User: The target is an AlpA family phage regulatory protein from Enterobacteriaceae, and the binder is a nanobody.

Target sequence: MMNNSQRFLRLHQVKEKTGFKKSWIYQQMRLKKFPAAIRIGSTHVAWLESDIEEWIKQQVSNSSLPEKSRAAVHDRKKYRRAK

Starting design: EVQLVESGGGLVQPGGSLTLSCAASGFTIEDYILAWYRQAPGKKRELVAYILSPLLIRYMKSVKGRFTISRDNAKNSVYLQMNSLRAEDTAVYYCAAIEPGSSRAYWGQGTLVTVSS

This is the structural model for those sequences.
Amino acid sequence: MMNNSQRFLRLHQVKEKTGFKKSWIYQQMRLKKFPAAIRIGSTHVAWLESDIEEWIKQQVSNSSLPEKSRAAVHDRKKYRRAK
Amino acid sequence: EVQLVESGGGLVQPGGSLTLSCAASGFTIEDYILAWYRQAPGKKRELVAYILSPLLIRYMKSVKGRFTISRDNAKNSVYLQMNSLRAEDTAVYYCAAIEPGSSRAYWGQGTLVTVSS
């Protein structure tokens, strides 16, 4: 039974879905800042579509946390978040 | 200088429509995730919608089917078409451009949308 929630994307599909260029994608993968692909043989890679979508969602969610003020670009007058 | 400037907010009756615009200057939006957030008085800022490409568009549950986000890279702008507006949509709306793979984002100053009879 096929799993409709799982789909693998080849590079051209990742580029189409994200608008990112090949060089950027591979640079970010090397830096571990983009989802890992699986290798298929010696010449092909594929990405799980849900990994791409979750990665984008996390970029948006993580970037929503300037404390609340737009003026606090790099101002240490506010408490930093405690761990 | 890098700026995002929202416009198109205003007072509108329930069931009405508004189009918000966000124009970027000092950078090109092409490689950014573009998002709209909103903040009602006394509430936390919440994500409304984001777009990376025509194939990667997402909405919060309460606005899906009523709001449409779009981008125009040639005009360096992002839009939010808001239809079937409700009182709970009243908020200051903020545009954001999020650099993928980093913690950096640019934010606009916001535009007020008031939905009231």

How does this design sit on the target?

Advisor: It lies against a mostly helical surface. All structures and binding outcomes here are computed, not measured. Numbering runs sequentially along each chain, without an antibody scheme.

The binder's I33, L47, Y50 and I98 gather around target V60. In CDR2, L52 rests on target T18, F20 and I56, while S53, L55 and L56 meet target K17. In CDR3, P100 lies against target F20, W24 and W55.

User: Does S103A loosen the binder's hold on the target?

Advisor: No, the predicted hold is about the same. Neither serine nor alanine makes a lasting target contact at this CDR3 position, although the pose shifts. The starting sequence remains the working design, from which mutants are made and against which they are compared.

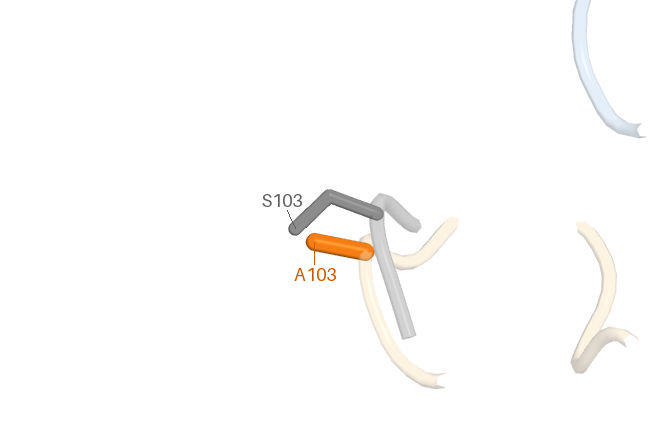
S103A, with no target residue near enough to draw; close-ups show the old side chain in gray, the new in orange and target residues in blue. In every panel, a dashed line is a polar contact in that particular model; the text counts only contacts that most of the models share.

User: Is L56G expected to increase affinity?

Advisor: No, little change is expected. Binder L56 lies against target K17 and I56, whereas glycine only grazes K17. Binder I33 and L55 also lose some packing, but binder S53 gains a hydrogen bond to the backbone of target E16, which may compensate. The working design keeps L56.

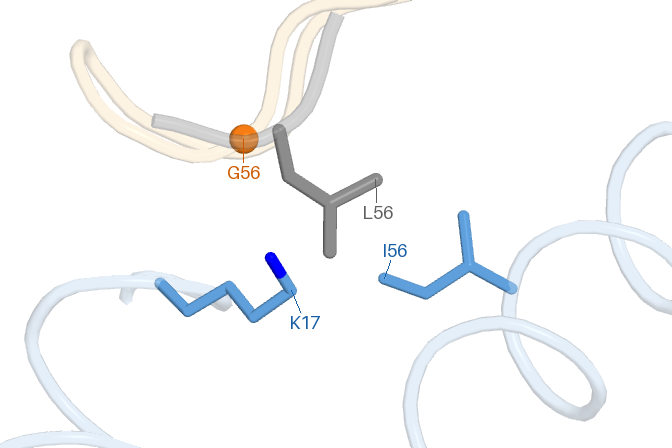
L56G beside target K17 and I56.

User: Which way does affinity move with Y50P?

Advisor: Sharply downward, in the prediction. This CDR2 tyrosine covers target I56, K57 and V60, and the mutant has no reliable placement. Proline removes the aromatic ring and may also distort the strand beneath it.

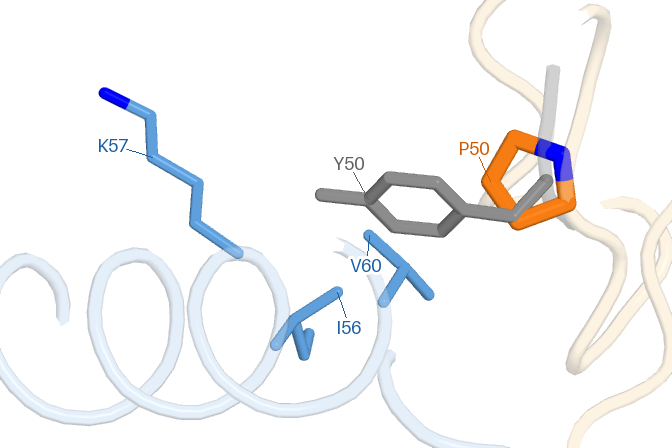
Y50P with target I56, K57 and V60.

User: Up, down or flat: how does Y50W affect binding?

Advisor: Predicted binding is far down. The mutant cannot be placed with confidence, so its contacts are unknown. Tryptophan is aromatic too, but may be too bulky for the place tyrosine occupies against the target helix.

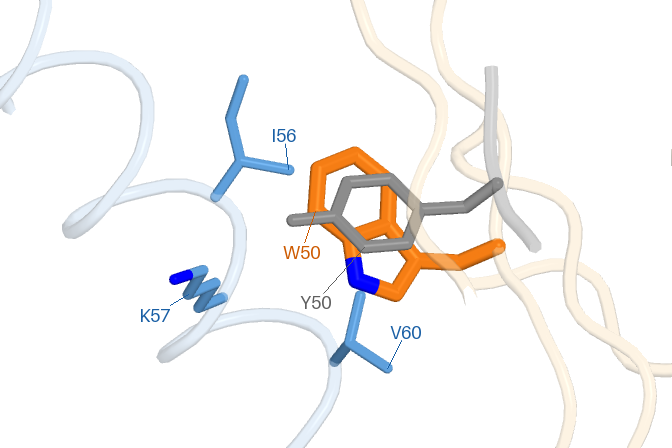
Y50W with target I56, K57 and V60.

User: Would Y50I be preferred over the working design?

Advisor: No, the working design is predicted to bind far better. No dependable pose emerges with isoleucine. Hydrophobicity alone seems insufficient, perhaps because a short, branched side chain cannot span target I56, K57 and V60 as tyrosine does. Y50 stays.

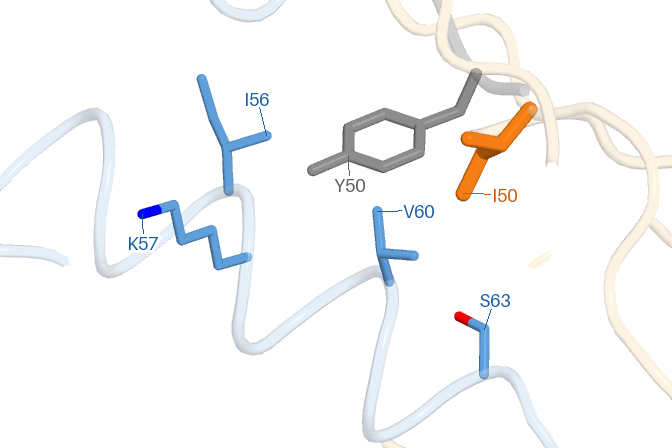
Y50I near target I56, K57, V60 and S63.

User: Does I98L+R104N weaken the hold?

Advisor: Yes, the modelled hold is weaker. In CDR3, I98 touches target V60 and S63, while R104 has no consistent partner. The mutant's pose is uncertain. Leucine's different branching may fit less well, but the effects of the two edits cannot be separated.

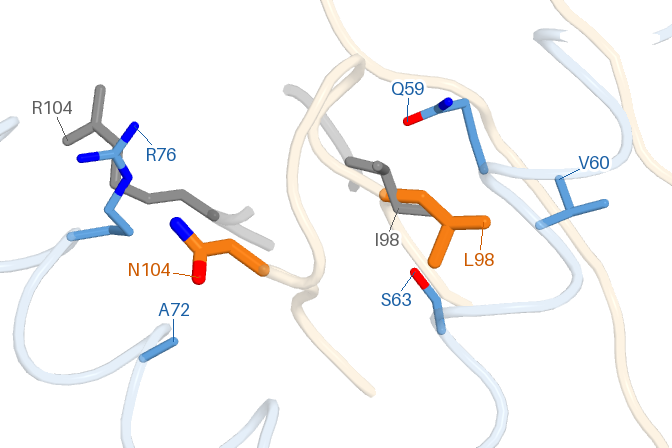
I98L+R104N with target Q59, V60, S63, A72 and R76.

User: Should R58L+G101H raise affinity?

Advisor: No, a decrease is expected. Binder R58 forms a salt bridge with target E53, though it also sits near the like-charged target K17. The backbone of binder G101 hydrogen-bonds to target Q59. Leucine cannot keep the salt bridge, and histidine may constrain CDR3, but without a trustworthy mutant pose either explanation is tentative.

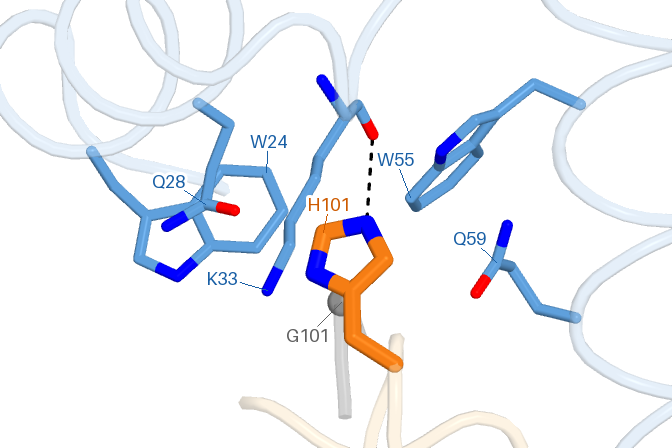
G101H among target W24, Q28, K33, W55 and Q59.

User: In which direction does I98Y+R104Y move affinity?

Advisor: Steeply downward, as computed. The mutant finds no convincing pose. Tyrosine might crowd the spot where binder I98 meets target V60 and S63, although losing binder R104, as the earlier pair also does, could matter. Both original residues stay.

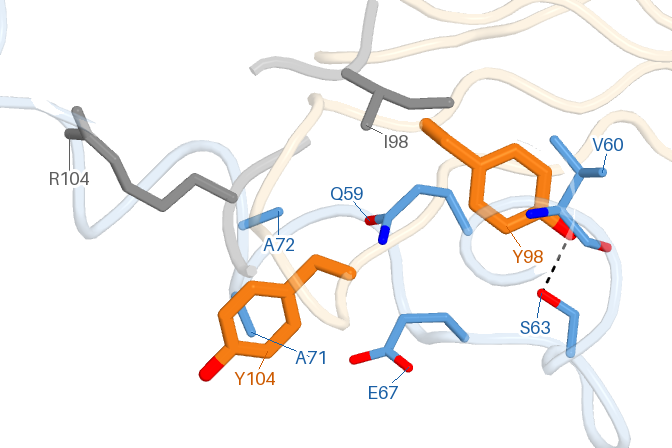
I98Y+R104Y with target Q59, V60, S63 and E67.

User: Is binding up, down or flat with L52Y+S102T?

Advisor: Down, by a large predicted margin. Binder L52 nestles among target T18, F20 and I56, while S102 in CDR3 only brushes target Q59. The new contacts cannot be assigned reliably. Tyrosine may overfill the leucine's site, though this pair does not isolate that edit.

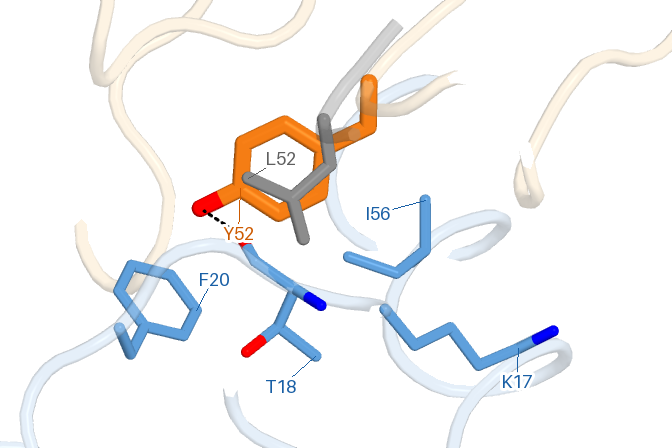
L52Y beside target K17, T18, F20 and I56.

User: Would S53T+S102R be favored over the working design?

Advisor: Yes, it is predicted to bind far better, and it becomes the working design. Binder T53 keeps serine's hydrogen bond to the backbone of target K17 and adds packing against target K17 and T18, plausibly through its extra methyl group. Binder R102, like the serine before it, hardly reaches target Q59. The contacts point toward T53, but the pose shifts and neither edit is tested alone.

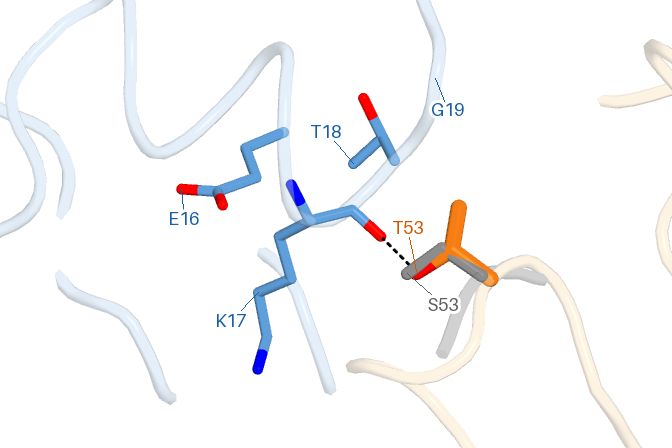
S53T with target E16, K17, T18 and G19.

User: Does L55G reduce the binder's grip?

Advisor: Yes, the predicted grip is greatly reduced. Binder L55 leans on target E16 and K17, and its backbone hydrogen-bonds to K17. Glycine keeps no steady contact. The pose moves, binder I33 loses target I56 and V60, and binder Y50 loses target K17's neighbour across the site, K57. The leucine therefore seems to brace the wider interface, and it stays.

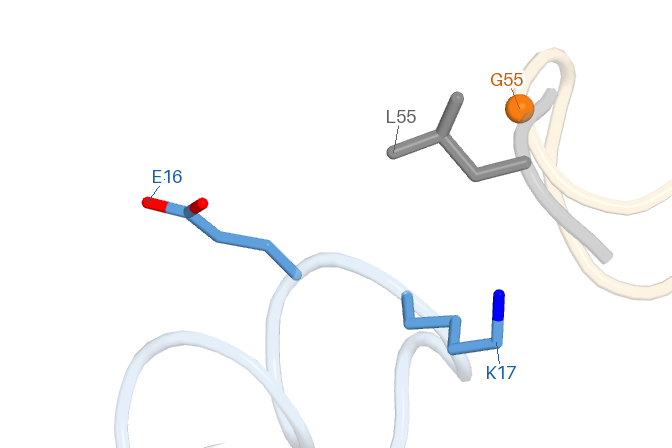
L55G beside target E16 and K17.

User: Is a gain in affinity expected from Y50F?

Advisor: No, a loss is expected. Phenylalanine still covers target I56, K57 and V60 in a shifted pose, so the contacts do not explain the result. The penalty is smaller than with proline, tryptophan or isoleucine, suggesting that the ring's shape matters and the hydroxyl adds something further.

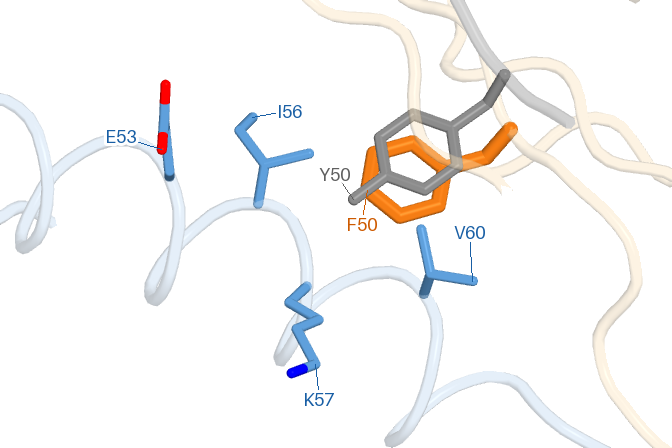
Y50F with target E53, I56, K57 and V60.

User: Where does P100L take affinity?

Advisor: A long way down, by prediction. Binder P100 meets the aromatic rings of target F20, W24 and W55. Leucine retains F20 and W55 but loses W24. The pose changes, and binder Y37 loses its hydrogen bond to the backbone of target V60. Proline's compact ring probably both suits this cluster and sets the loop's shape.

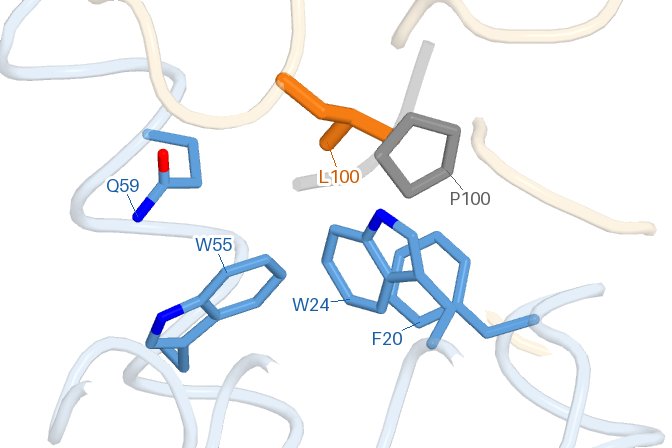
P100L among target F20, W24, W55 and Q59.

User: Up, down or flat for A35D?

Advisor: Computed binding is down heavily. A35, in the binder's CDR1, sits just within reach of target V60, and the mutant has no credible pose. Aspartate would probably bury an unpaired charge beside that hydrophobic side chain. The alanine stays.

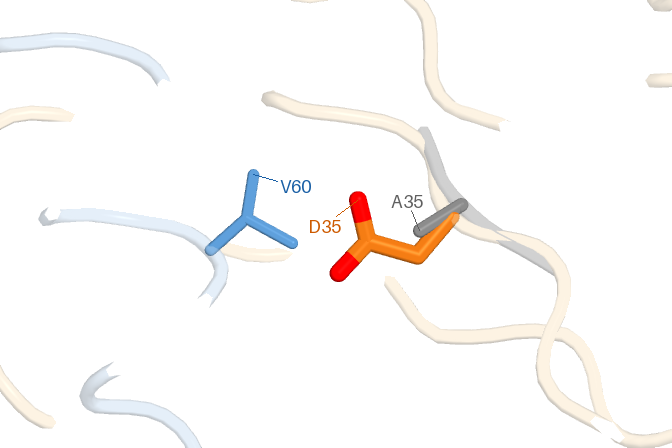
A35D, laid onto the earlier design's pose, with target V60.

User: Would G101P engage the target better than the working design?

Advisor: Yes, better binding is predicted. Glycine's backbone hydrogen bond to target Q59 gives way to proline packing against target Q28 and K33. In the shifted pose, binder P100 also touches target Q59, and binder S103 hydrogen-bonds to that glutamine's side chain and backbone.

In exchange, binder Y37 loses its bond to target V60, binder Y50 leaves target K57, and binder W107 leaves target S64. The gains apparently outweigh these losses, perhaps helped by a stiffer loop. G101P is carried forward.

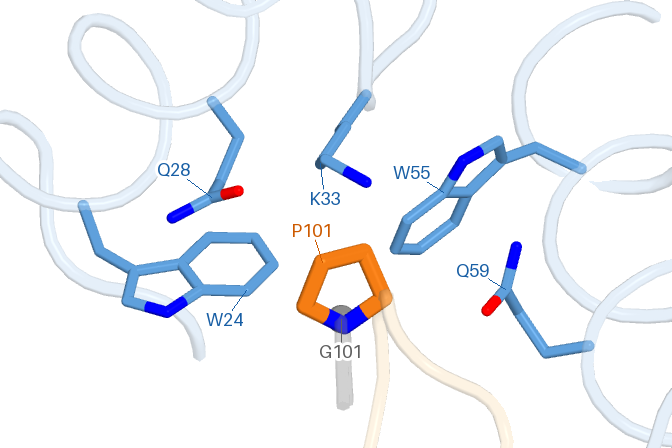
G101P among target W24, Q28, K33, W55 and Q59.

User: Does D31G weaken the hold on the target?

Advisor: No, the predicted hold becomes firmer. D31 in CDR1 skims target G19 and F20, and glycine skims only F20, so the contacts offer little explanation. Removing a charge near a hydrophobic patch, or freeing the backbone, might help. G31 joins the working design.

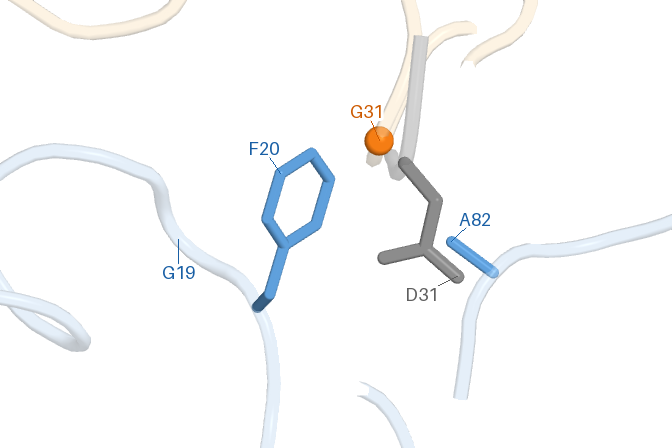
D31G near target G19, F20 and A82.

User: Is Y32M+L52W expected to improve affinity?

Advisor: No, a large drop is expected. Y32 in CDR1 has no persistent target contact, while binder L52 fits against target T18, F20 and I56. The mutant's placement is unresolved. As with L52Y, a large ring may not fit, but both come with a second edit. Neither edit is kept.

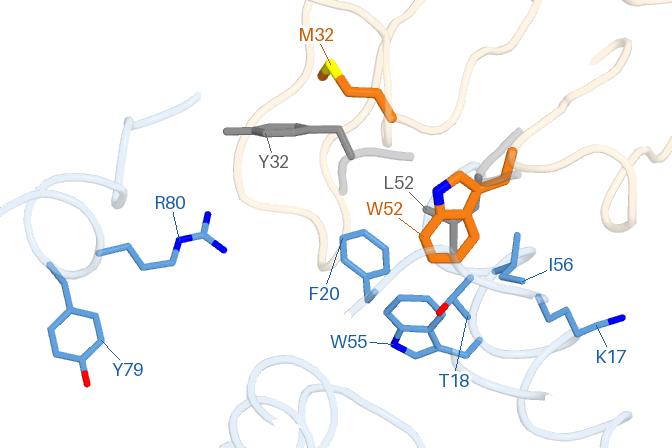
Y32M+L52W with target K17, T18, F20, W55 and I56.

User: Which design ranks highest overall?

Advisor: The one carrying D31G+S53T+G101P+S102R. It is predicted to bind far better than the start, and its interface is modelled with confidence.

Final design: EVQLVESGGGLVQPGGSLTLSCAASGFTIEGYILAWYRQAPGKKRELVAYILTPLLIRYMKSVKGRFTISRDNAKNSVYLQMNSLRAEDTAVYYCAAIEPPRSRAYWGQGTLVTVSS

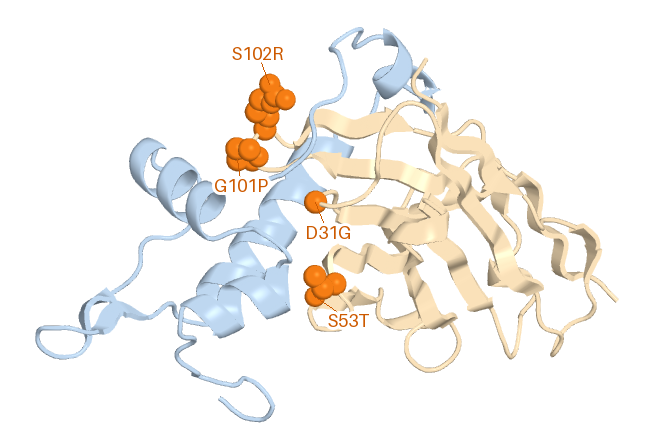
The final complex, with the target pale blue, the binder pale orange and side chains that differ from the start as orange spheres.

User: What does this target want from a binder?

Advisor: The predictions favor closely fitted, largely hydrophobic cover over target F20, I56 and V60, supplied by binder I33, L47, Y50, L52 and I98. Tyrosine beats every alternative tried at binder position 50. Around target E16, K17 and T18, they favor leucine at binder position 55 and probably threonine at 53, which both packs and hydrogen-bonds, though its gain is shared with S102R.

In CDR3, they favor prolines at 100 and 101, the first against target F20 and W55, the second against target Q28 and K33. Binder S103 seems dispensable at the start, yet hydrogen-bonds to target Q59 once P101 is present. At binder position 31, glycine is preferred to aspartate.

The predictions argue against an acidic side chain at binder position 35, glycine at 55 and leucine at 100. Less certainly, because the evidence comes from paired edits, they also disfavor large aromatic side chains at binder positions 52 and 98.